Researcher: The target is a bacterial sulphur oxidation protein SoxZ domain-containing protein.

Target sequence: MKIRVPSSIKKGEEFQVRALVVHPMEIISRDKAGKMIEKNYNFVHTVSAAFNGKEIMRGEMTQSISANPTISFPMVAAEPGKLVITFEDTTGAKHSGSVDIKF

Starting nanobody sequence: QVQLVESGGGLVQAGGSLRLSCAASGFTISSLDPAWFRRAPGKEREFVAAIRRRGGTTFYTDSVKGRFTISRDHAKNTVSLQMNSLRPEDTAVYYCAAVRITGDSGLSYVFFYWGQGTRVTVSA

Here is the predicted structure of the unmutated complex.
């Protein structure tokens, strides 16, 4: 997983966080009649972020998102700390990474 | 506490206009990609319009192109949907959403926040 934050972050100012998770994001397969082939498709459906152990963001991802998805979201930090980002897929696996937020 | 609150729904005759508004609190609406979705009676929620955070590129479902306009007001922290030339098939509950558009096509999303909805009824 790759997490990027601005090189200069100011206390109390909103900034964008960007995260990339390495994941296949299985595409729905269809038969000759155009009907979805029934199986357990493996895709990331949820992203969440915790700052210093407290959840600050949670998002739902559409199944149409391509492999190795990249997402961004805003946050504000009132103090330095550890940002943990977690992606959860349909197999129940959790894919986590972290970055330190410093002023 | 993040909230999105829609307003401006109501009853209007076909050919008329309505302006929906969505007020955001607990975050800056322009930090995400604001969107409108709708749910007609007996149907699933469908995409209506979105505006991308960077560059302000707009996206519309085909059935509303040329009739609906999405806009945002940074100072008021709001997003609006101007609905002109309304038709009975536009009858639905309209939902404000804050998303992140993840593809170049504008059709893949991460959904962060939803409003409670505002009802629009278009009579013949």
């Amino acid at each position: 997983m790759k997490i990027r934050v601005p090189s200069s972050i100011k206390k109390g100012e909103e900034f964008q966080v960007r995260a990339l998770v390495v994941h296949p994001m299985e595409i729905i397969s269809r038969d000759k009649a155009g009907k979805m082939i029934e199986k357990n498709y493996n895709f990331v459906h949820t992203v969440s972020a915790a700052f210093n152990g407290k959840e600050i963001m949670r998002g739902e991802m559409t199944q149409s998102i391509s492999a190795n998805p990249t997402i961004s979201f805003p946050m504000v930090a009132a103090e330095p700390g550890k940002l943990v980002i977690t992606f959860e897929d349909t197999t129940g696996a959790k894919h986590s990474g972290s970055v330190d937020i410093k002023f | 506490q993040v909230q999105l609150v829609e307003s401006g729904g109501g009853l209007v005759q076909a050919g008329g206009s309505l302006r929906l508004s969505c007020a955001a609190s607990g975050f800056t609406i322009s930090s995400l990609d604001p969107a409108w979705f709708r749910r007609a009676p007996g149907k699933e929620r469908e995409f209506v319009a979105a505006i991308r955070r960077r560059g302000g590129t707009t996206f519309y479902t085909d059935s509303v192109k040329g009739r609906f306009t999405i806009s945002r007001d940074h100072a008021k922290n709001t997003v609006s949907l101007q609905m002109n030339s309304l038709r009975p098939e536009d009858t639905a509950v309209y939902y404000c959403a804050a998303v992140r558009i993840t593809g170049d096509s504008g059709l893949s999303y991460v959904f962060f926040y939803w409003g409670q909805g505002t009802r629009v009824t278009v009579s013949a």

Modeller: Every structure and outcome here is computed, and none is measured.

Researcher: The binder's Arg100 hydrogen-bonds to target Gln16 and Ser72, and its Val110 rests against target Gly59, Met61 and Ile71. Would you expect R100Q with V110H to help engagement?

Modeller: No, the pair should hinder it. No reliable pose emerges, and neither edit can be blamed alone. The starting design remains the reference, meaning the best so far.

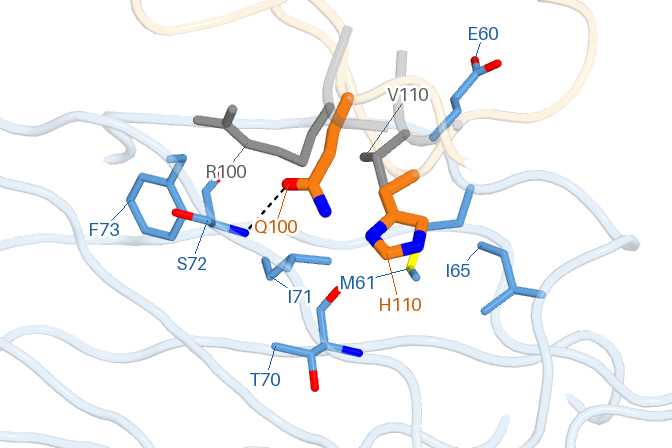
R100Q and V110H near target Met61, Ile71 and Ser72, with old side chains gray, new ones orange and target residues blue. Here and below, any dashes link polar atoms that lie close in one sampled model; the text goes by what most predictions agree on, which may be fewer bonds.

Researcher: Binder Arg53 leans on target Gln16. Does R53W make a better binder?

Modeller: No, a far worse one is predicted, with no dependable pose. A rigid aromatic may suit this polar spot less than flexible, charged arginine.

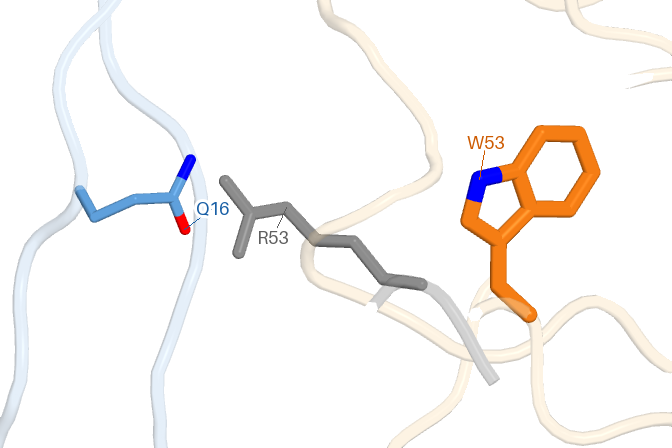
R53W beside target Gln16.

Researcher: Binder Ser31 hydrogen-bonds to target Glu14 and, through a backbone bond, Gln16, and touches Pro74. Is S31Y, together with R53T, bad news for binding?

Modeller: Yes, very bad news in the prediction. The placement is uncertain, though tyrosine could crowd serine's site and threonine lacks arginine's reach.

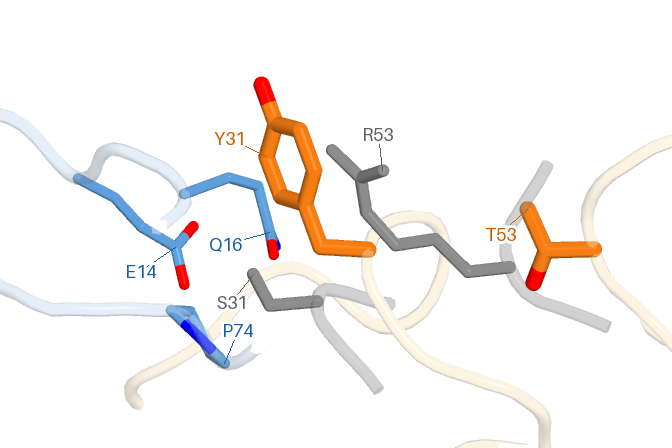
S31Y and R53T with target Glu14, Gln16 and Pro74.

Researcher: Does a candidate replacing the binder's hydrogen-bonding Ser31 and Arg100, through S31M and R100K, bind less or more avidly?

Modeller: Much less avidly, as modelled, and without a settled pose. Methionine lacks a hydroxyl and lysine has fewer bonding directions than arginine, so either might contribute.

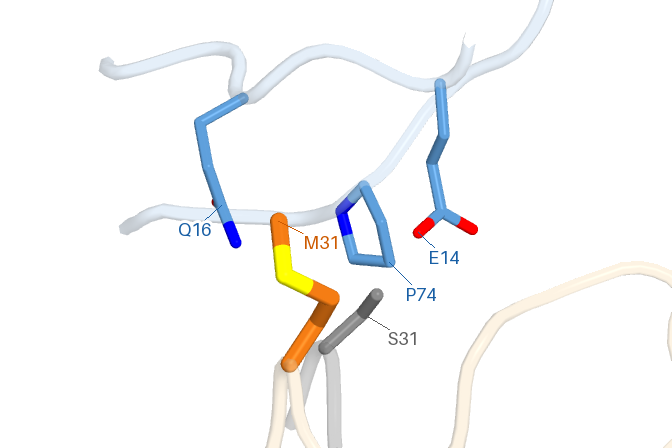
S31M with target Glu14, Gln16 and Pro74.

Researcher: Binder Phe112 lies against target Met57, Gly59 and Phe73. Is F112L, with S31A removing the serine hydroxyl, likely to make the binder stickier?

Modeller: No, it is predicted to be less sticky. There is no trustworthy pose to show why.

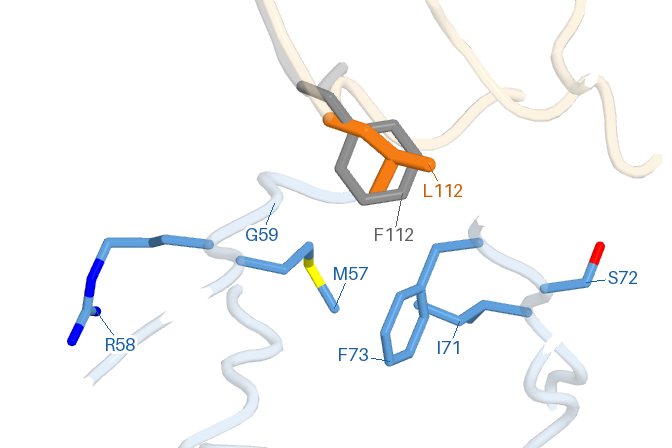
F112L among target Met57, Gly59 and Phe73.

Researcher: Would you expect F112L alone to help at that patch?

Modeller: No, it should hinder engagement too. The pose remains unresolved, but leucine probably covers the target's methionine and phenylalanine less well than an aromatic ring.

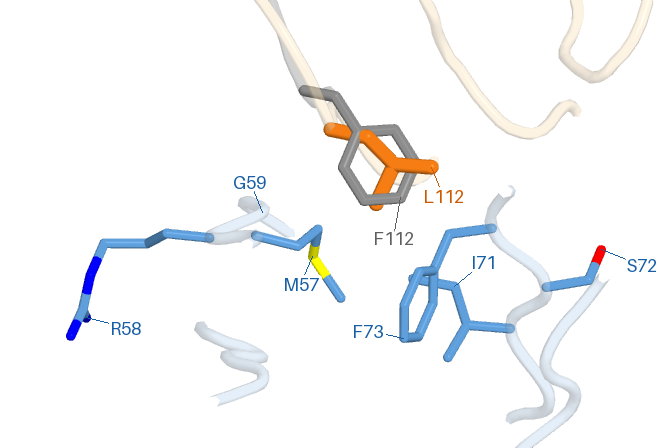
F112L near target Met57, Ile71 and Phe73.

Researcher: Binder Thr28 grazes target Glu14, while binder Val110 meets target Met61 and Ile71. Does T28Y with V110R make a better binder?

Modeller: No, the prediction is far worse, with no convincing placement. Arginine's charge may be unwelcome among those nonpolar side chains, although tyrosine could share the blame.

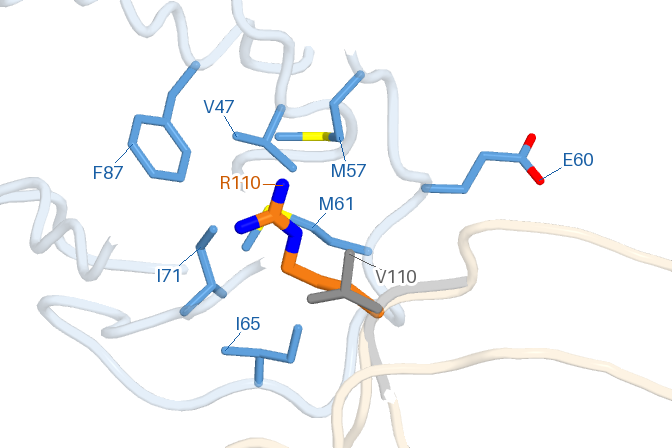
V110R laid onto the earlier design's pose, near target Met57, Met61 and Ile71.

Researcher: Binder Phe111 pairs its backbone with that of target Glu60 and presses against Glu60 and Thr62. Is F111A bad news?

Modeller: No, it is very good news for predicted binding, and this becomes the reference. Alanine keeps the backbone hydrogen bond, while the ring's packing disappears, as does binder Arg53's contact with target Gln16. Perhaps a small side chain lets the binder's CDR3 loop settle more easily along the target strand.

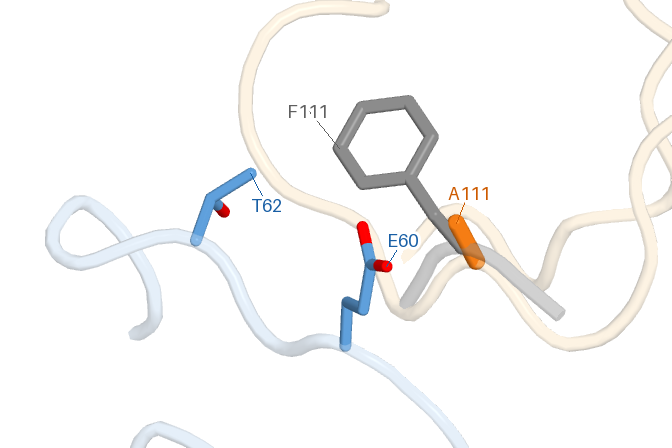
F111A beside target Glu60 and Thr62.

Researcher: Binder Leu32 touches target Pro74, and binder Tyr109 holds target Thr62 through packing and backbone hydrogen bonds. Does the L32V, Y109H candidate bind less or more avidly?

Modeller: More avidly, by prediction, so both edits are kept. Both positions retain their contacts. Binder Phe112 reaches target Pro74, and binder Tyr113 gains target Met57 and a bond to Pro74's backbone. Meanwhile, binder Ser31 leaves Pro74, and binder Arg100 loses its bonds to target Gln16 and Ser72's backbone. Smaller residues may allow better seating, but neither earns separate credit.

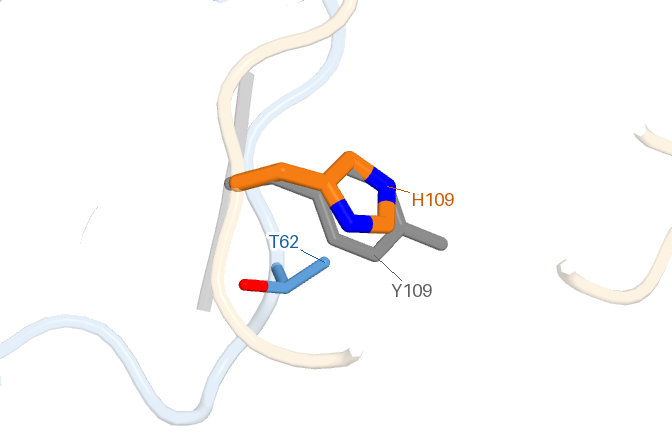
Y109H beside target Thr62.

Researcher: Binder Phe27 sits on target Pro74, and binder Ser108 brushes target Thr62, Ser64 and Ile65. Are F27K and S108K likely to make it stickier?

Modeller: No, much less sticky is the expectation. Lys27 only skims target Glu14, and Lys108 meets Ser64. The binder's amino terminus gains contacts, but its Arg100 loses the bond to target Ser72. Removing the ring from the proline, or crowding the target loop, could be responsible.

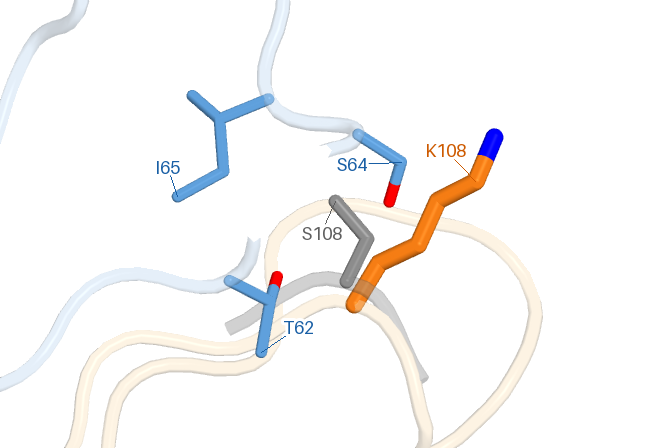
S108K with target Thr62, Ser64 and Ile65.

Researcher: Binder Ser31 still bonds to target Glu14 and Gln16. Would you expect S31V to help?

Modeller: No, it should hinder engagement severely, and no clear pose is predicted. This site seems to need a small hydroxyl-bearing residue, consistent with the tyrosine, methionine and alanine candidates.

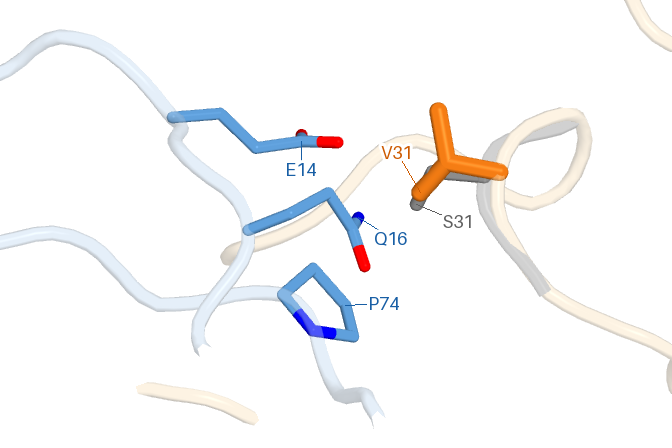
S31V with target Glu14, Gln16 and Pro74.

Researcher: Binder Arg100 now hydrogen-bonds just to target Ser72. Does R100Q alone make a better binder?

Modeller: Yes, as modelled, and it joins the reference. Gln100 bonds to the backbone of target Thr70 and Ser72 and nestles against Ile71. Binder Arg53 also bonds to Ser72's backbone, and binder Phe112 gains Ile71. Target Pro74 regains binder Ser31 but loses Phe112 and Tyr113. An amide, both donor and acceptor, probably suits this exposed strand. That casts suspicion on V110H in the earlier pairing, although the background differs.

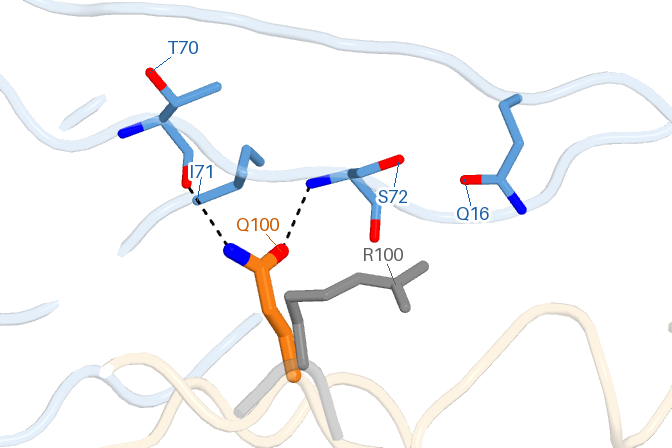
R100Q with target Gln16, Thr70, Ile71 and Ser72.

Researcher: Binder Thr102 contacts target Ile65. Is T102L bad news?

Modeller: Neither good nor bad in the prediction, so the reference stands. Leucine also contacts Ile65, and its extra bulk apparently adds little.

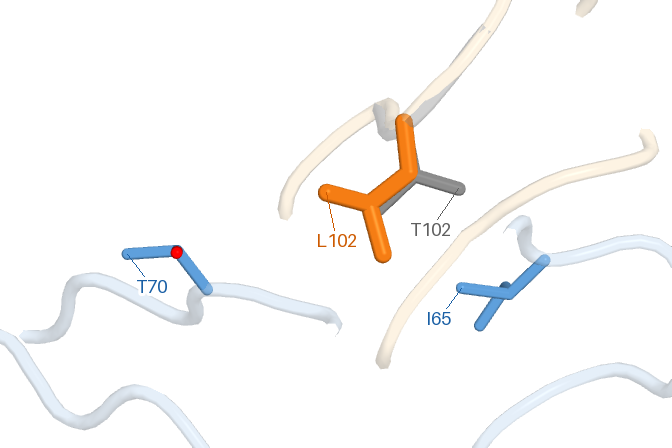
T102L near target Ile65 and Thr70.

Researcher: Binder Ser108 hydrogen-bonds to target Ser64, and binder Phe112 covers target Met57, Ile71, Ser72 and Phe73. Does S108A with F112L bind less or more avidly?

Modeller: Far less avidly, as computed. Ala108 touches Ser64 without bonding, and Leu112 keeps only Met57 and Phe73. Binder Tyr113 regains target Pro74, but binder Ser31, Arg53 and Thr102 lose contacts. The missing hydroxyl may compound the cost of losing the ring.

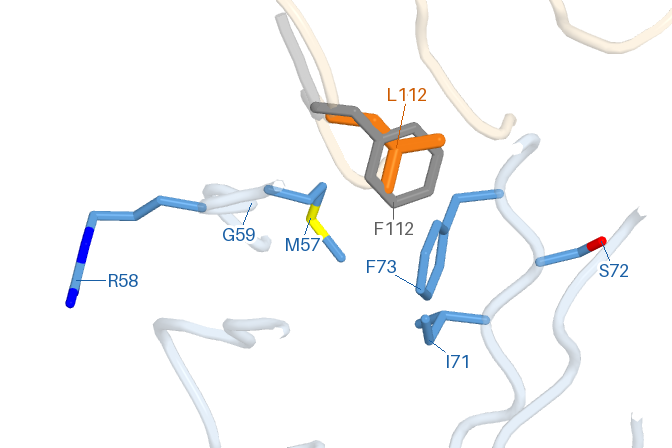
F112L among target Met57, Ile71, Ser72 and Phe73.

Researcher: Is T102S, at the threonine touching target Ile65, likely to make the binder stickier?

Modeller: No, it is expected to be less sticky. Serine still touches Ile65, while binder Tyr113 loses its bond to target Ile56's backbone. Since leucine is tolerated, some nonpolar bulk probably matters here.

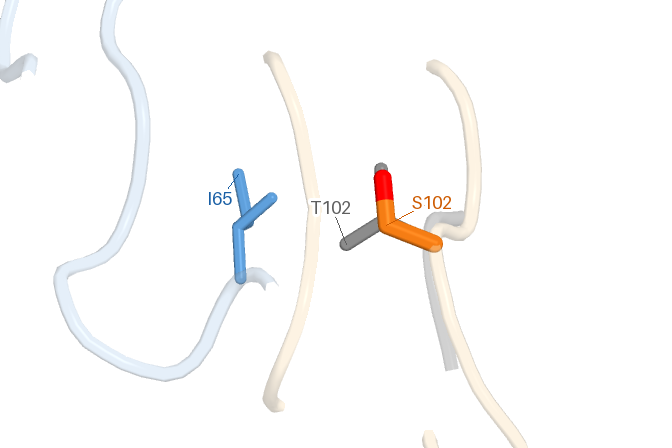
T102S beside target Ile65.

Researcher: Binder Tyr113 makes that Ile56 bond and shares target Met57 with binder Phe112. Would you expect F112M with Y113D to help?

Modeller: No, they should greatly hinder engagement. Met112 retains only target Met57 and Phe73, Asp113 finds no lasting contact, and binder Arg53 and Ser108 lose hydrogen bonds. Removing both rings probably leaves this nonpolar patch poorly covered.

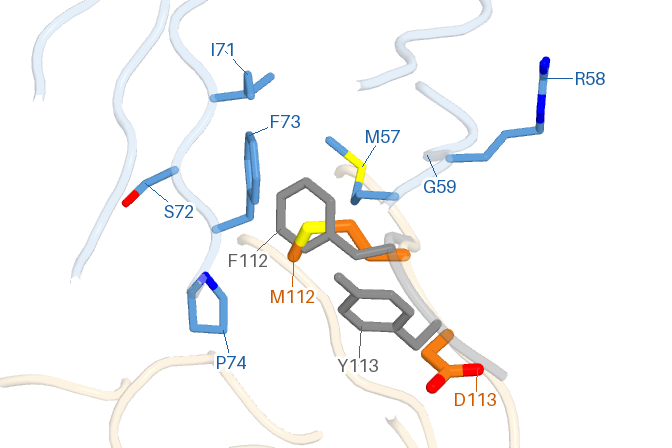
F112M and Y113D near target Met57, Ile71, Phe73 and Pro74.

Researcher: Binder Gln100 bonds to the target backbone at Thr70 and Ser72, while binder Leu107 lightly touches target Thr62 and Ser64. Does Q100S with L107G make a better binder?

Modeller: No, a worse one is predicted. Ser100 keeps target Ile71 and Ser72 but misses Thr70, and Gly107 just brushes Ser64. Binder Arg53 gains bonds to target Gln16 and Ser72, while binder Phe27, Ser108 and Phe112 lose contacts. Serine may be too short, or glycine may loosen the loop.

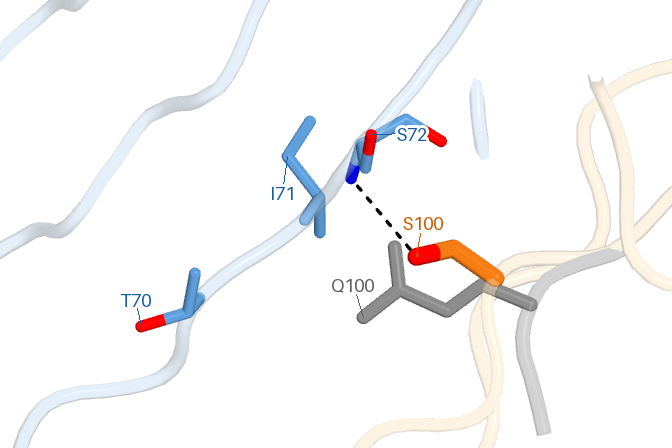
Q100S with target Thr70, Ile71 and Ser72.

Researcher: Which design is best overall?

Modeller: The one carrying L32V, R100Q, Y109H and F111A, predicted to bind far better than the start, with a confidently modelled interface.

Its sequence: QVQLVESGGGLVQAGGSLRLSCAASGFTISSVDPAWFRRAPGKEREFVAAIRRRGGTTFYTDSVKGRFTISRDHAKNTVSLQMNSLRPEDTAVYYCAAVQITGDSGLSHVAFYWGQGTRVTVSA

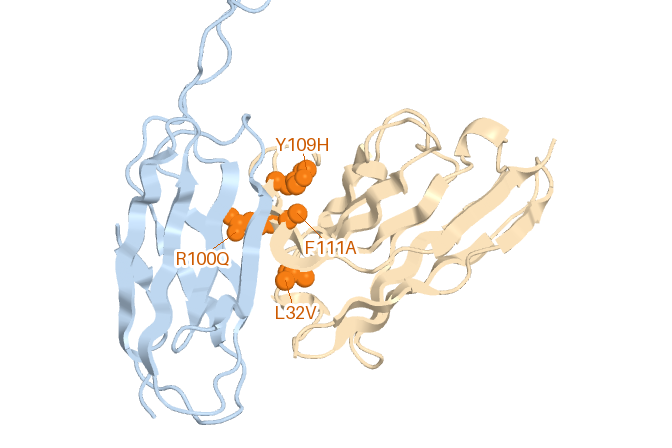
The whole complex, with the target pale blue, the binder pale orange and side chains differing from the start as orange spheres.

Researcher: What does this target want from a binder?

Modeller: The predictions favor a CDR3 that pairs backbone to backbone with target Glu60 and Thr62, with a small residue at binder position 111, and Gln100 bonding to the target backbone at Thr70 and Ser72. They favor binder Phe112 and Tyr113 around target Met57, and some nonpolar bulk at binder position 102 against target Ile65. Elsewhere in the binder, they favor Ser31 beside target Glu14, and Arg53.

Support for the binder's Phe27, Val32, Ser108, His109, Val110 and Tyr113 comes only from paired edits. The predictions argue against phenylalanine at binder position 111, tryptophan at 53, losing the hydroxyl at 31 or the ring at 112 and, less certainly, polar or charged bulk at 110.